Interviewer: The target is the FAD assembly factor SdhE from Hydrogenovibrio: MYQLLTPTWQILTEELQRKALANACRRGNAETEVLLKPYVSQLKNEDERILFARLLEQEDQALFEWMMDEMQAPDEFRELIRNIRRHYLQVEGSF

The starting nanobody is: QVQLVESGGGLVQAGGSLRLSCAASGRTFSGNAMGWFRQAPGKEREFVAVVSGDGSTTDYAHSVKGRFTISRDNAKNTVYLQMNSLKPEDTAVYYCAVIAIIPGQGLRDYWGQGTQVTVSS

Here is the predicted structure of the unmutated complex.
């Protein structure tokens, strides 16, 4: 079980954590931001927000490769990446 | 280089008011949560108030709710703490903080050097 260890993260409310994560999706890569940012609203609990924050710590090239093929992702991120892609397709493809 | 500079501290009588400011330089933090912490002598640093990057969401320590108001001006890259109905137990060094998640570096807290607030009875 992993945690974000900074004093400021630990005191943030759920809404404040979501806003911090949404801001961190802005990485200078429009493709990555478009996939990641919509998913922030889907994070249900602290453990999911921490895992998403750990994903955001990764380098852009790695994230891009994993978004193209979740089987390239480390086991810890694979289900999360699958869910991010599924959510993106539902949002962008909704009728 | 990121710098956070607090100002507005000082000596005030109990029941009085002060307004603290914290100006950030070196980069823009308009999307980042900013907040205030304080540390009294011999005590651990404690949370006071925080505001979201867009200014719309706030949170306060229970001991200051109703007396303190946090706000921000993103055009000036500055966060404020309006402190009303001050009590002697509010005496502390007040620190500004910014919360950031940086790709490749992780979660980072940026801290100012602090401004002293002293409330006399």
């Amino acid at each position: 079980m992993y945690q974000l260890l900074t004093p400021t993260w630990q005191i943030l409310t759920e809404e404040l954590q979501r806003k911090a994560l949404a801001n961190a999706c802005r990485r200078g890569n429009a493709e990555t931001e478009v996939l990641l940012k919509p998913y922030v609203s889907q994070l249900k609990n602290e453990d999911e927000r921490i895992l998403f924050a750990r994903l955001l710590e990764q380098e852009d090239q790695a994230l891009f490769e994993w978004m193209m093929d979740e089987m390239q992702a480390p086991d810890e991120f694979r289900e999360l990446i699958r869910n991010i892609r599924r959510h993106y397709l539902q949002v962008e493809g909704s009728f | 280089q990121v710098q956070l500079v607090e100002s507005g501290g000082g000596l005030v009588q109990a029941g009085g008011s002060l307004r603290l400011s914290c100006a950030a330089s070196g980069r823009t933090f308009s999307g980042n949560a900013m907040g205030w912490f304080r540390q009294a002598p011999g005590k651990e640093r404690e949370f006071v108030a925080v505001v979201s990057g867009d200014g719309s969401t706030t949170d306060y320590a229970h001991s200051v709710k109703g007396r303190f108001t946090i706000s921000r001006d993103n055009a000036k890259n500055t966060v404020y703490l309006q402190m009303n109905s001050l009590k002697p137990e509010d005496t502390a060094v007040y620190y500004c903080a910014v919360i950031a998640i940086i790709p490749g570096q992780g979660l980072r807290d940026y801290w100012g050097q602090g401004t002293q607030v002293t409330v006399s009875s």

Designer: All structures and effects on binding here are computed by a model, not measured in a laboratory.

Interviewer: Numbering each chain sequentially, take S to V at position 56 in the binder's CDR2, where serine hydrogen-bonds to the target's K19.

Designer: The ranking holds about level, so the starting design stays. Valine only grazes K19, suggesting that this hydrogen bond is dispensable.

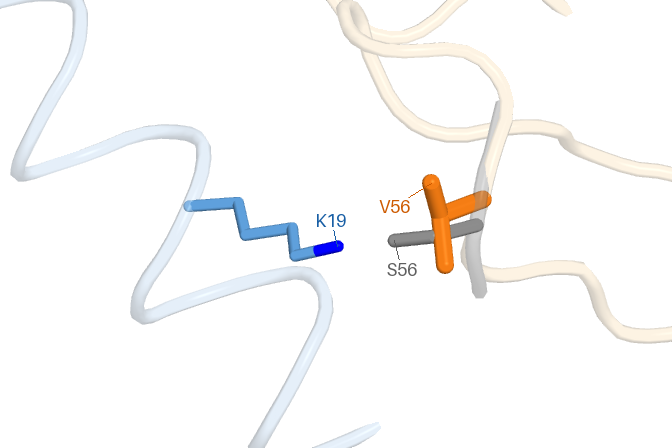
S to V at position 56 beside K19, with the old side chain gray, the new orange and target residues blue. Dashes in these pictures mark polar contacts in a single prediction; the text follows the consensus of the predictions, so the two can differ.

Interviewer: What about G to S at position 31 with N to L at position 32? Both CDR1 residues brush the target's N23.

Designer: That ranks lower, with no reliable pose. Such faint contacts don't explain the loss.

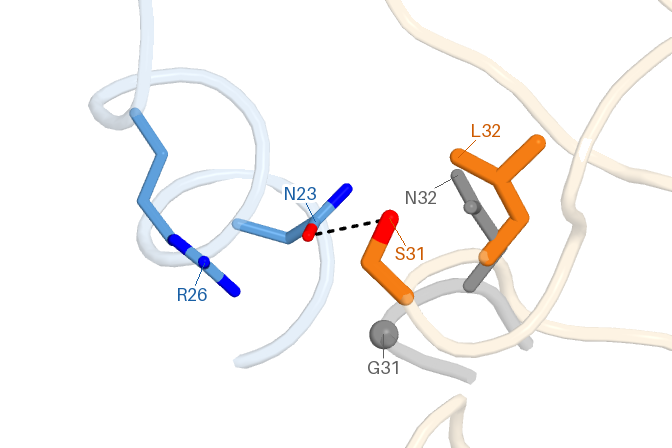
G to S at position 31 and N to L at position 32, with target N23 and R26.

Interviewer: In CDR2, S to N at position 52 and D to E at position 54? Serine skims the target's L16 and K19, and aspartate forms a salt bridge with K19.

Designer: The predicted effect is negative, and the placement uncertain. Both side chains grow, so either might fit poorly beside K19.

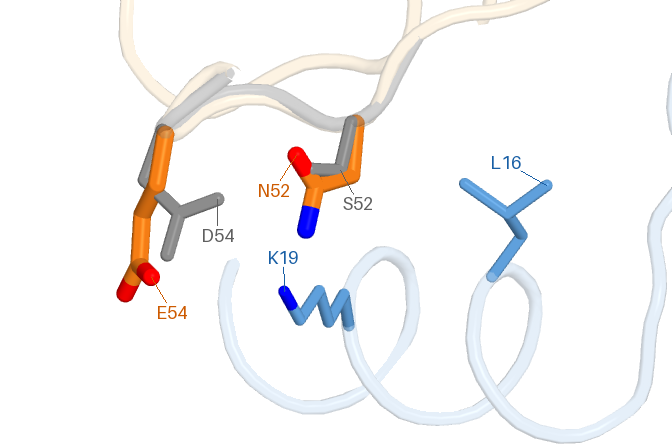
S to N at position 52 and D to E at position 54, overlaid on the earlier pose near target L16 and K19.

Interviewer: Next, N to D at position 32, which grazes the target's N23, and I to L at position 99, a CDR3 residue against the target's T8.

Designer: This ranks far higher and becomes the best design so far. D32 hydrogen-bonds to N23, while L99 reaches W9 as well as T8. Leucine's shape may suit that aromatic surface, but neither mutation is isolated.

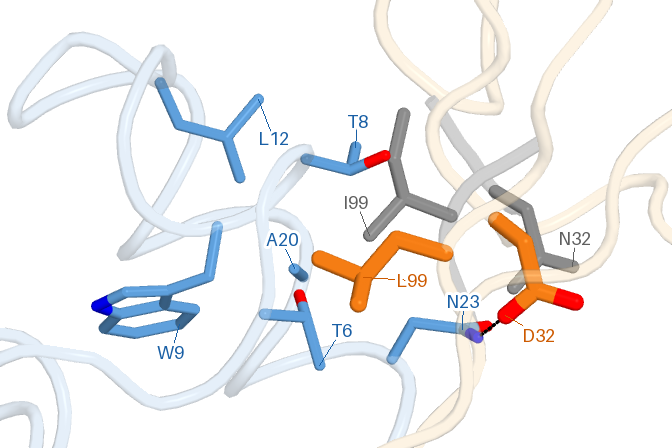
I to L at position 99 and N to D at position 32, with target T8, W9 and N23.

Interviewer: G to Y at position 104 and L to R at position 107? Both CDR3 residues hydrogen-bond through their backbones to the target's E57, and leucine also lies against W9 and E57.

Designer: The predicted effect is strongly negative. The pose shifts and both E57 bonds disappear, with Y104 meeting the target's Y2 and R26, and R107 bonding to Q3, L4, T6 and T8. The added bulk may unseat the loop.

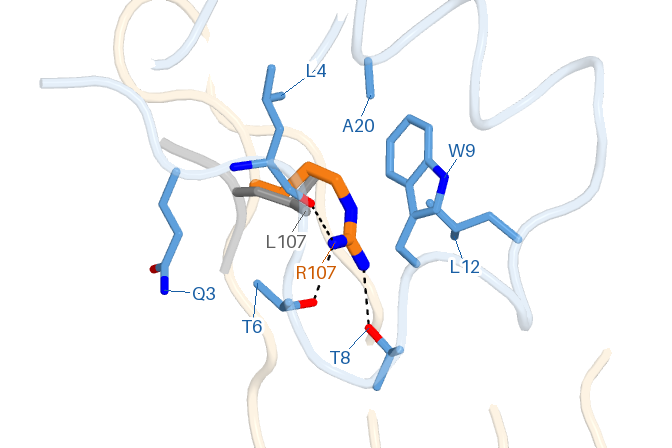
L to R at position 107, with the old binder overlaid on the new pose near target Q3, L4, T6 and T8.

Interviewer: D to N at position 32 and D to S at position 54? These aspartates bond to the target's N23 and K19, respectively.

Designer: The pair ranks far lower, without a dependable pose. Serine cannot form the salt bridge, a plausible but unproven cause.

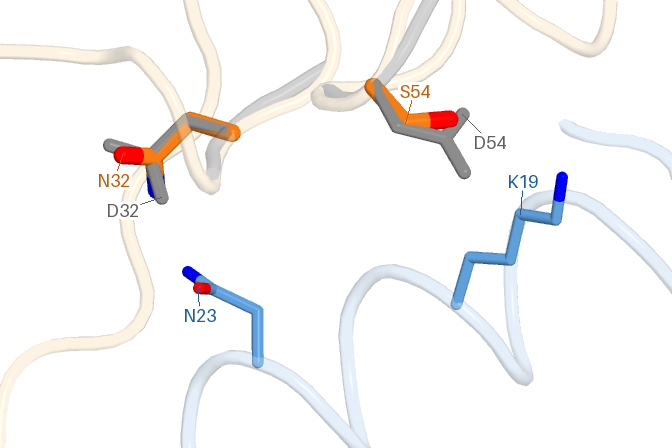
D to N at position 32 and D to S at position 54, overlaid on the earlier pose near target K19 and N23.

Interviewer: In CDR3, I to P at position 101 and G to D at position 106? Isoleucine rests on the target's A24 and L56, and glycine skims E57.

Designer: Far lower, and the model cannot place it with confidence. Proline may distort the loop, or aspartate may repel E57.

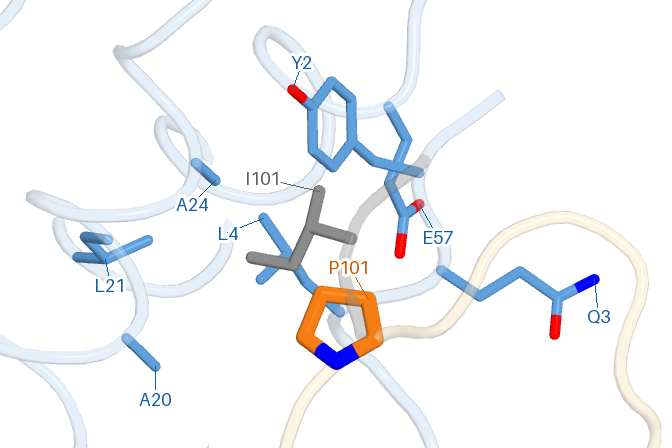
I to P at position 101, with target A20, A24 and E57.

Interviewer: L to M at position 107, where leucine touches the target's W9 and E57?

Designer: The predicted effect is positive, making this the best design so far. Methionine keeps W9 and the backbone bond to E57, and adds L5 and T6. Its longer, flexible, nonpolar chain probably fits this patch better.

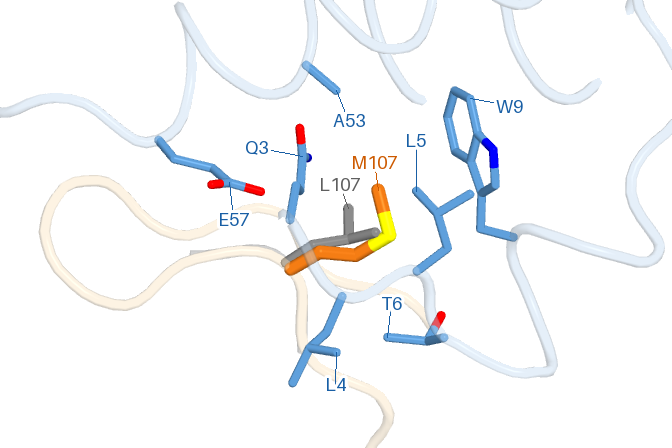
L to M at position 107, with target L5, T6, W9 and E57.

Interviewer: T to F at position 57 and I to T at position 101? CDR2's threonine lies against the target's E15, L16 and K19, hydrogen-bonding to E15 and K19. Isoleucine covers A24 and L56.

Designer: Together they rank far lower. F57 touches T13, E15 and L16 but cannot make those hydrogen bonds. T101 bonds to N23 but leaves L56, and the binder's G104 loses its E57 bond. Either swap could be responsible.

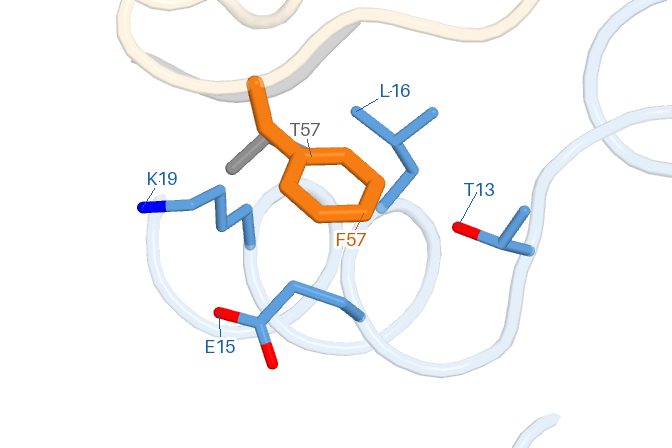
T to F at position 57, with target T13, E15, L16 and K19.

Interviewer: D to N at position 32, which bonds to the target's N23, with M to A at position 34, a CDR1 residue without lasting target contact?

Designer: That ranks higher and is now the best design so far. N32 only brushes N23, A34 stays clear of the target, and the binder's framework F37 gains P7. Position 34 usually faces the nanobody core, so the benefit may be indirect. The N23 side-chain bond looks unnecessary.

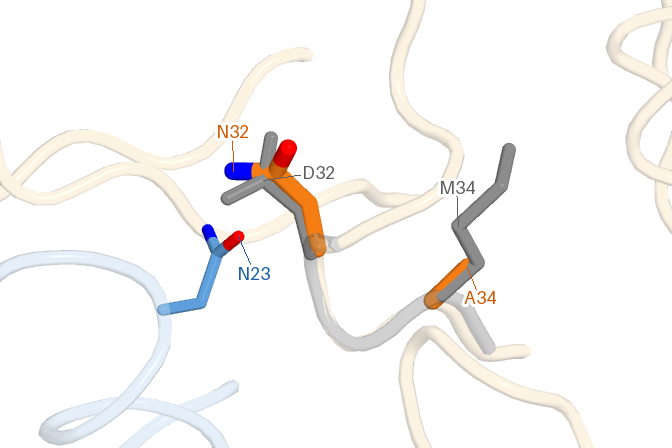
D to N at position 32 and M to A at position 34, with target N23.

Interviewer: A to V at position 33 and M to L at position 107? Alanine has no stable target contact, while methionine meets the target's L5, T6, W9 and E57.

Designer: The predicted effect is large and negative. V33 reaches L12 and A20, but L107 retains only T6 and the E57 bond. That fits the earlier preference for methionine, though valine may also crowd the interface.

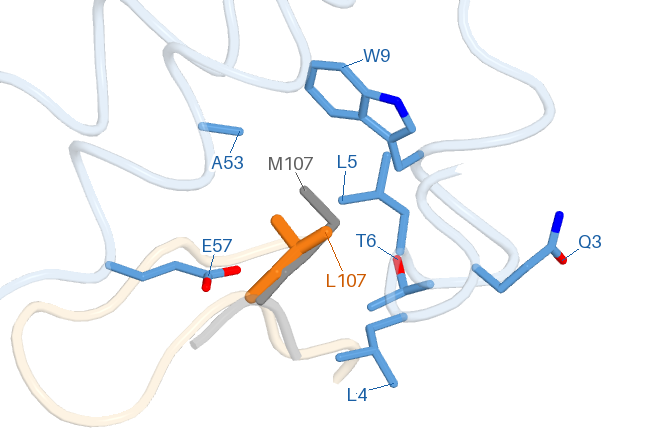
M to L at position 107, with target L5, T6, W9 and E57.

Interviewer: T to V at position 57 and M to N at position 107? Threonine bonds to the target's E15 and K19, and methionine covers L5, T6 and W9.

Designer: This round ranks far lower. Valine preserves the packing but lacks a hydroxyl for hydrogen bonding, and the short, polar asparagine keeps only its backbone bond to E57. Both losses could matter.

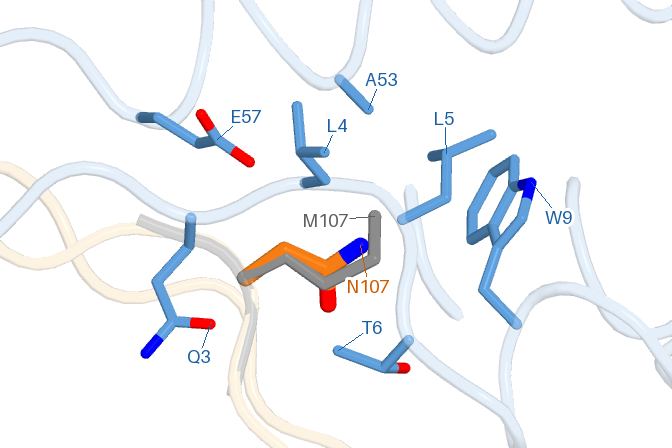
M to N at position 107, with target L5, T6, W9 and E57.

Interviewer: D to K at position 59, in CDR2 against the target's T13?

Designer: The predicted effect is sharply negative, with no trustworthy pose. Lysine's length or reversed charge may be at fault, but the T13 contact doesn't tell us which.

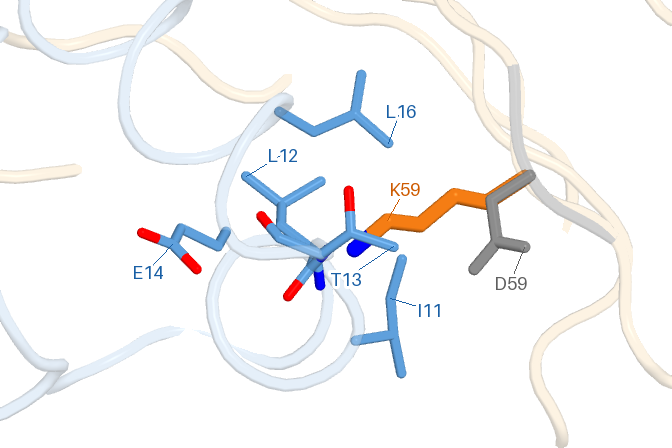
D to K at position 59, overlaid on the earlier pose near target L12, T13 and E14.

Interviewer: S to D at position 56, replacing the serine bonded to the target's K19?

Designer: The predicted effect is about neutral, so it isn't kept. Despite its opposite charge, aspartate hardly reaches K19.

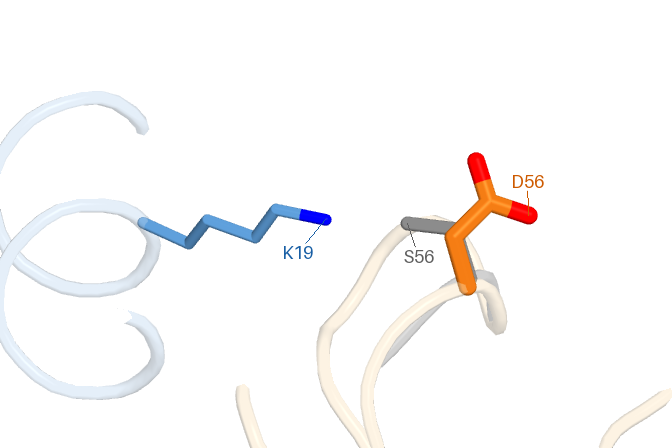
S to D at position 56, with target K19.

Interviewer: That same mutation plus Q to V at position 105, where CDR3's glutamine grazes the target's E57?

Designer: The ranking is essentially unchanged, and neither is carried forward. D56 brushes K19 and V105 brushes E57, so both positions seem peripheral.

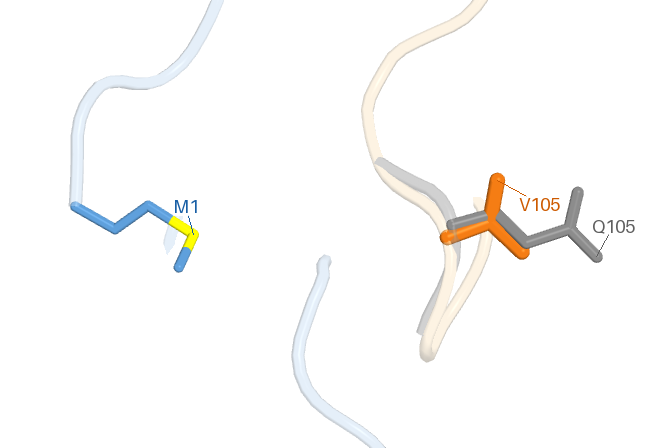
Q to V at position 105, with target M1.

Interviewer: P to D at position 103, in CDR3 against the target's R27 and D60?

Designer: It ranks far lower and yields no convincing pose. Proline may hold the loop's shape, and aspartate could repel D60.

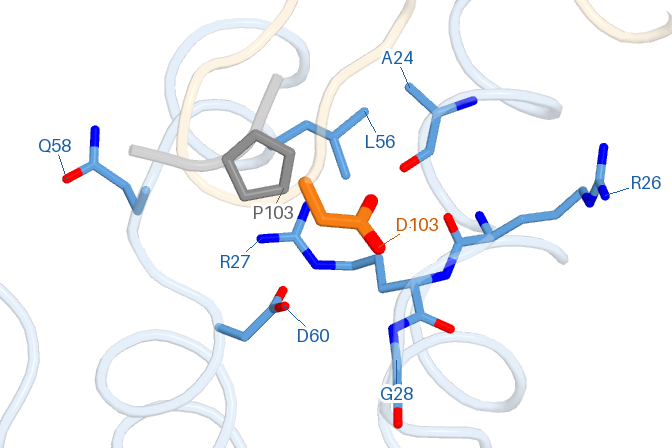
P to D at position 103, overlaid on the earlier pose near target R27 and D60.

Interviewer: G to Y at position 104 alone? Glycine's backbone bonds to that of the target's E57.

Designer: The predicted effect is negative. Tyrosine keeps that bond and adds one to E59, but the binder's I101 loses L56 and M107 loses its E57 bond. The bulky ring probably displaces its loop neighbors.

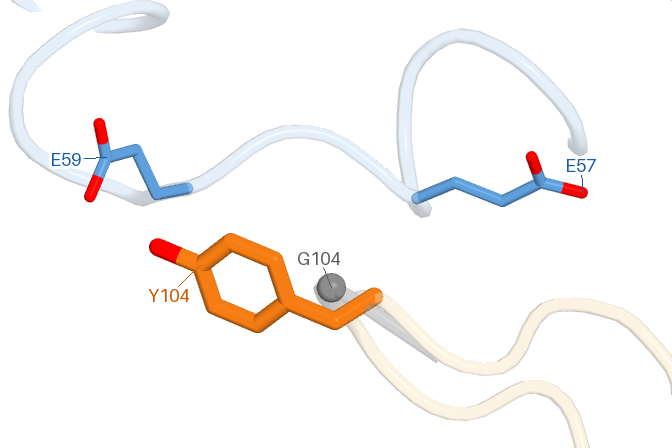
G to Y at position 104, with target E57 and E59.

Interviewer: Which design is best overall?

Designer: The one carrying M to A at position 34, I to L at position 99 and L to M at position 107. It ranks far higher than the start, with a confidently predicted interface: QVQLVESGGGLVQAGGSLRLSCAASGRTFSGNAAGWFRQAPGKEREFVAVVSGDGSTTDYAHSVKGRFTISRDNAKNTVYLQMNSLKPEDTAVYYCAVLAIIPGQGMRDYWGQGTQVTVSS

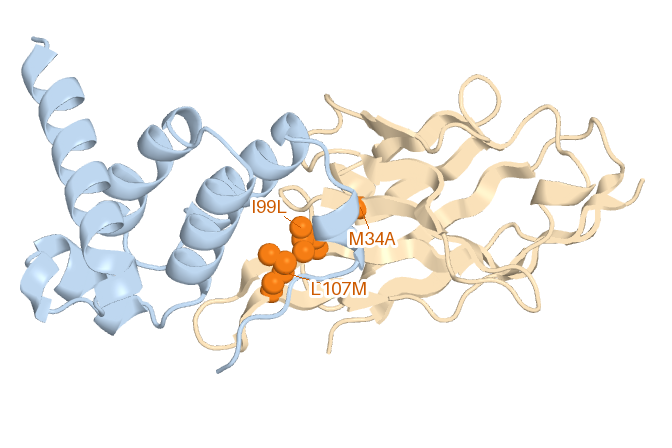
The final complex, with the target pale blue, the binder pale orange and the changed side chains as orange spheres.

Interviewer: What does this target want from a binder?

Designer: The predictions favor nonpolar cover for the target's stretch from L5 to L12, supplied by the binder's L99, M107, F37, F47, V50 and W111, with D109 hydrogen-bonding to T6 and T8. CDR3 appears to need a hydrophobic I101 against A24 and L56, proline at 103, and glycine at 104, whose backbone bonds to E57.

In CDR2, they favor keeping D54's charge beside the target's K19, T57's hydroxyl for E15 and K19, and D59 against T13, although the evidence for positions 54 and 57 comes from paired mutations. Positions 56 and 105 tolerate the substitutions tried. Avoid lysine at 59, aspartate at 103, bulk at 104 and probably polar side chains at 107.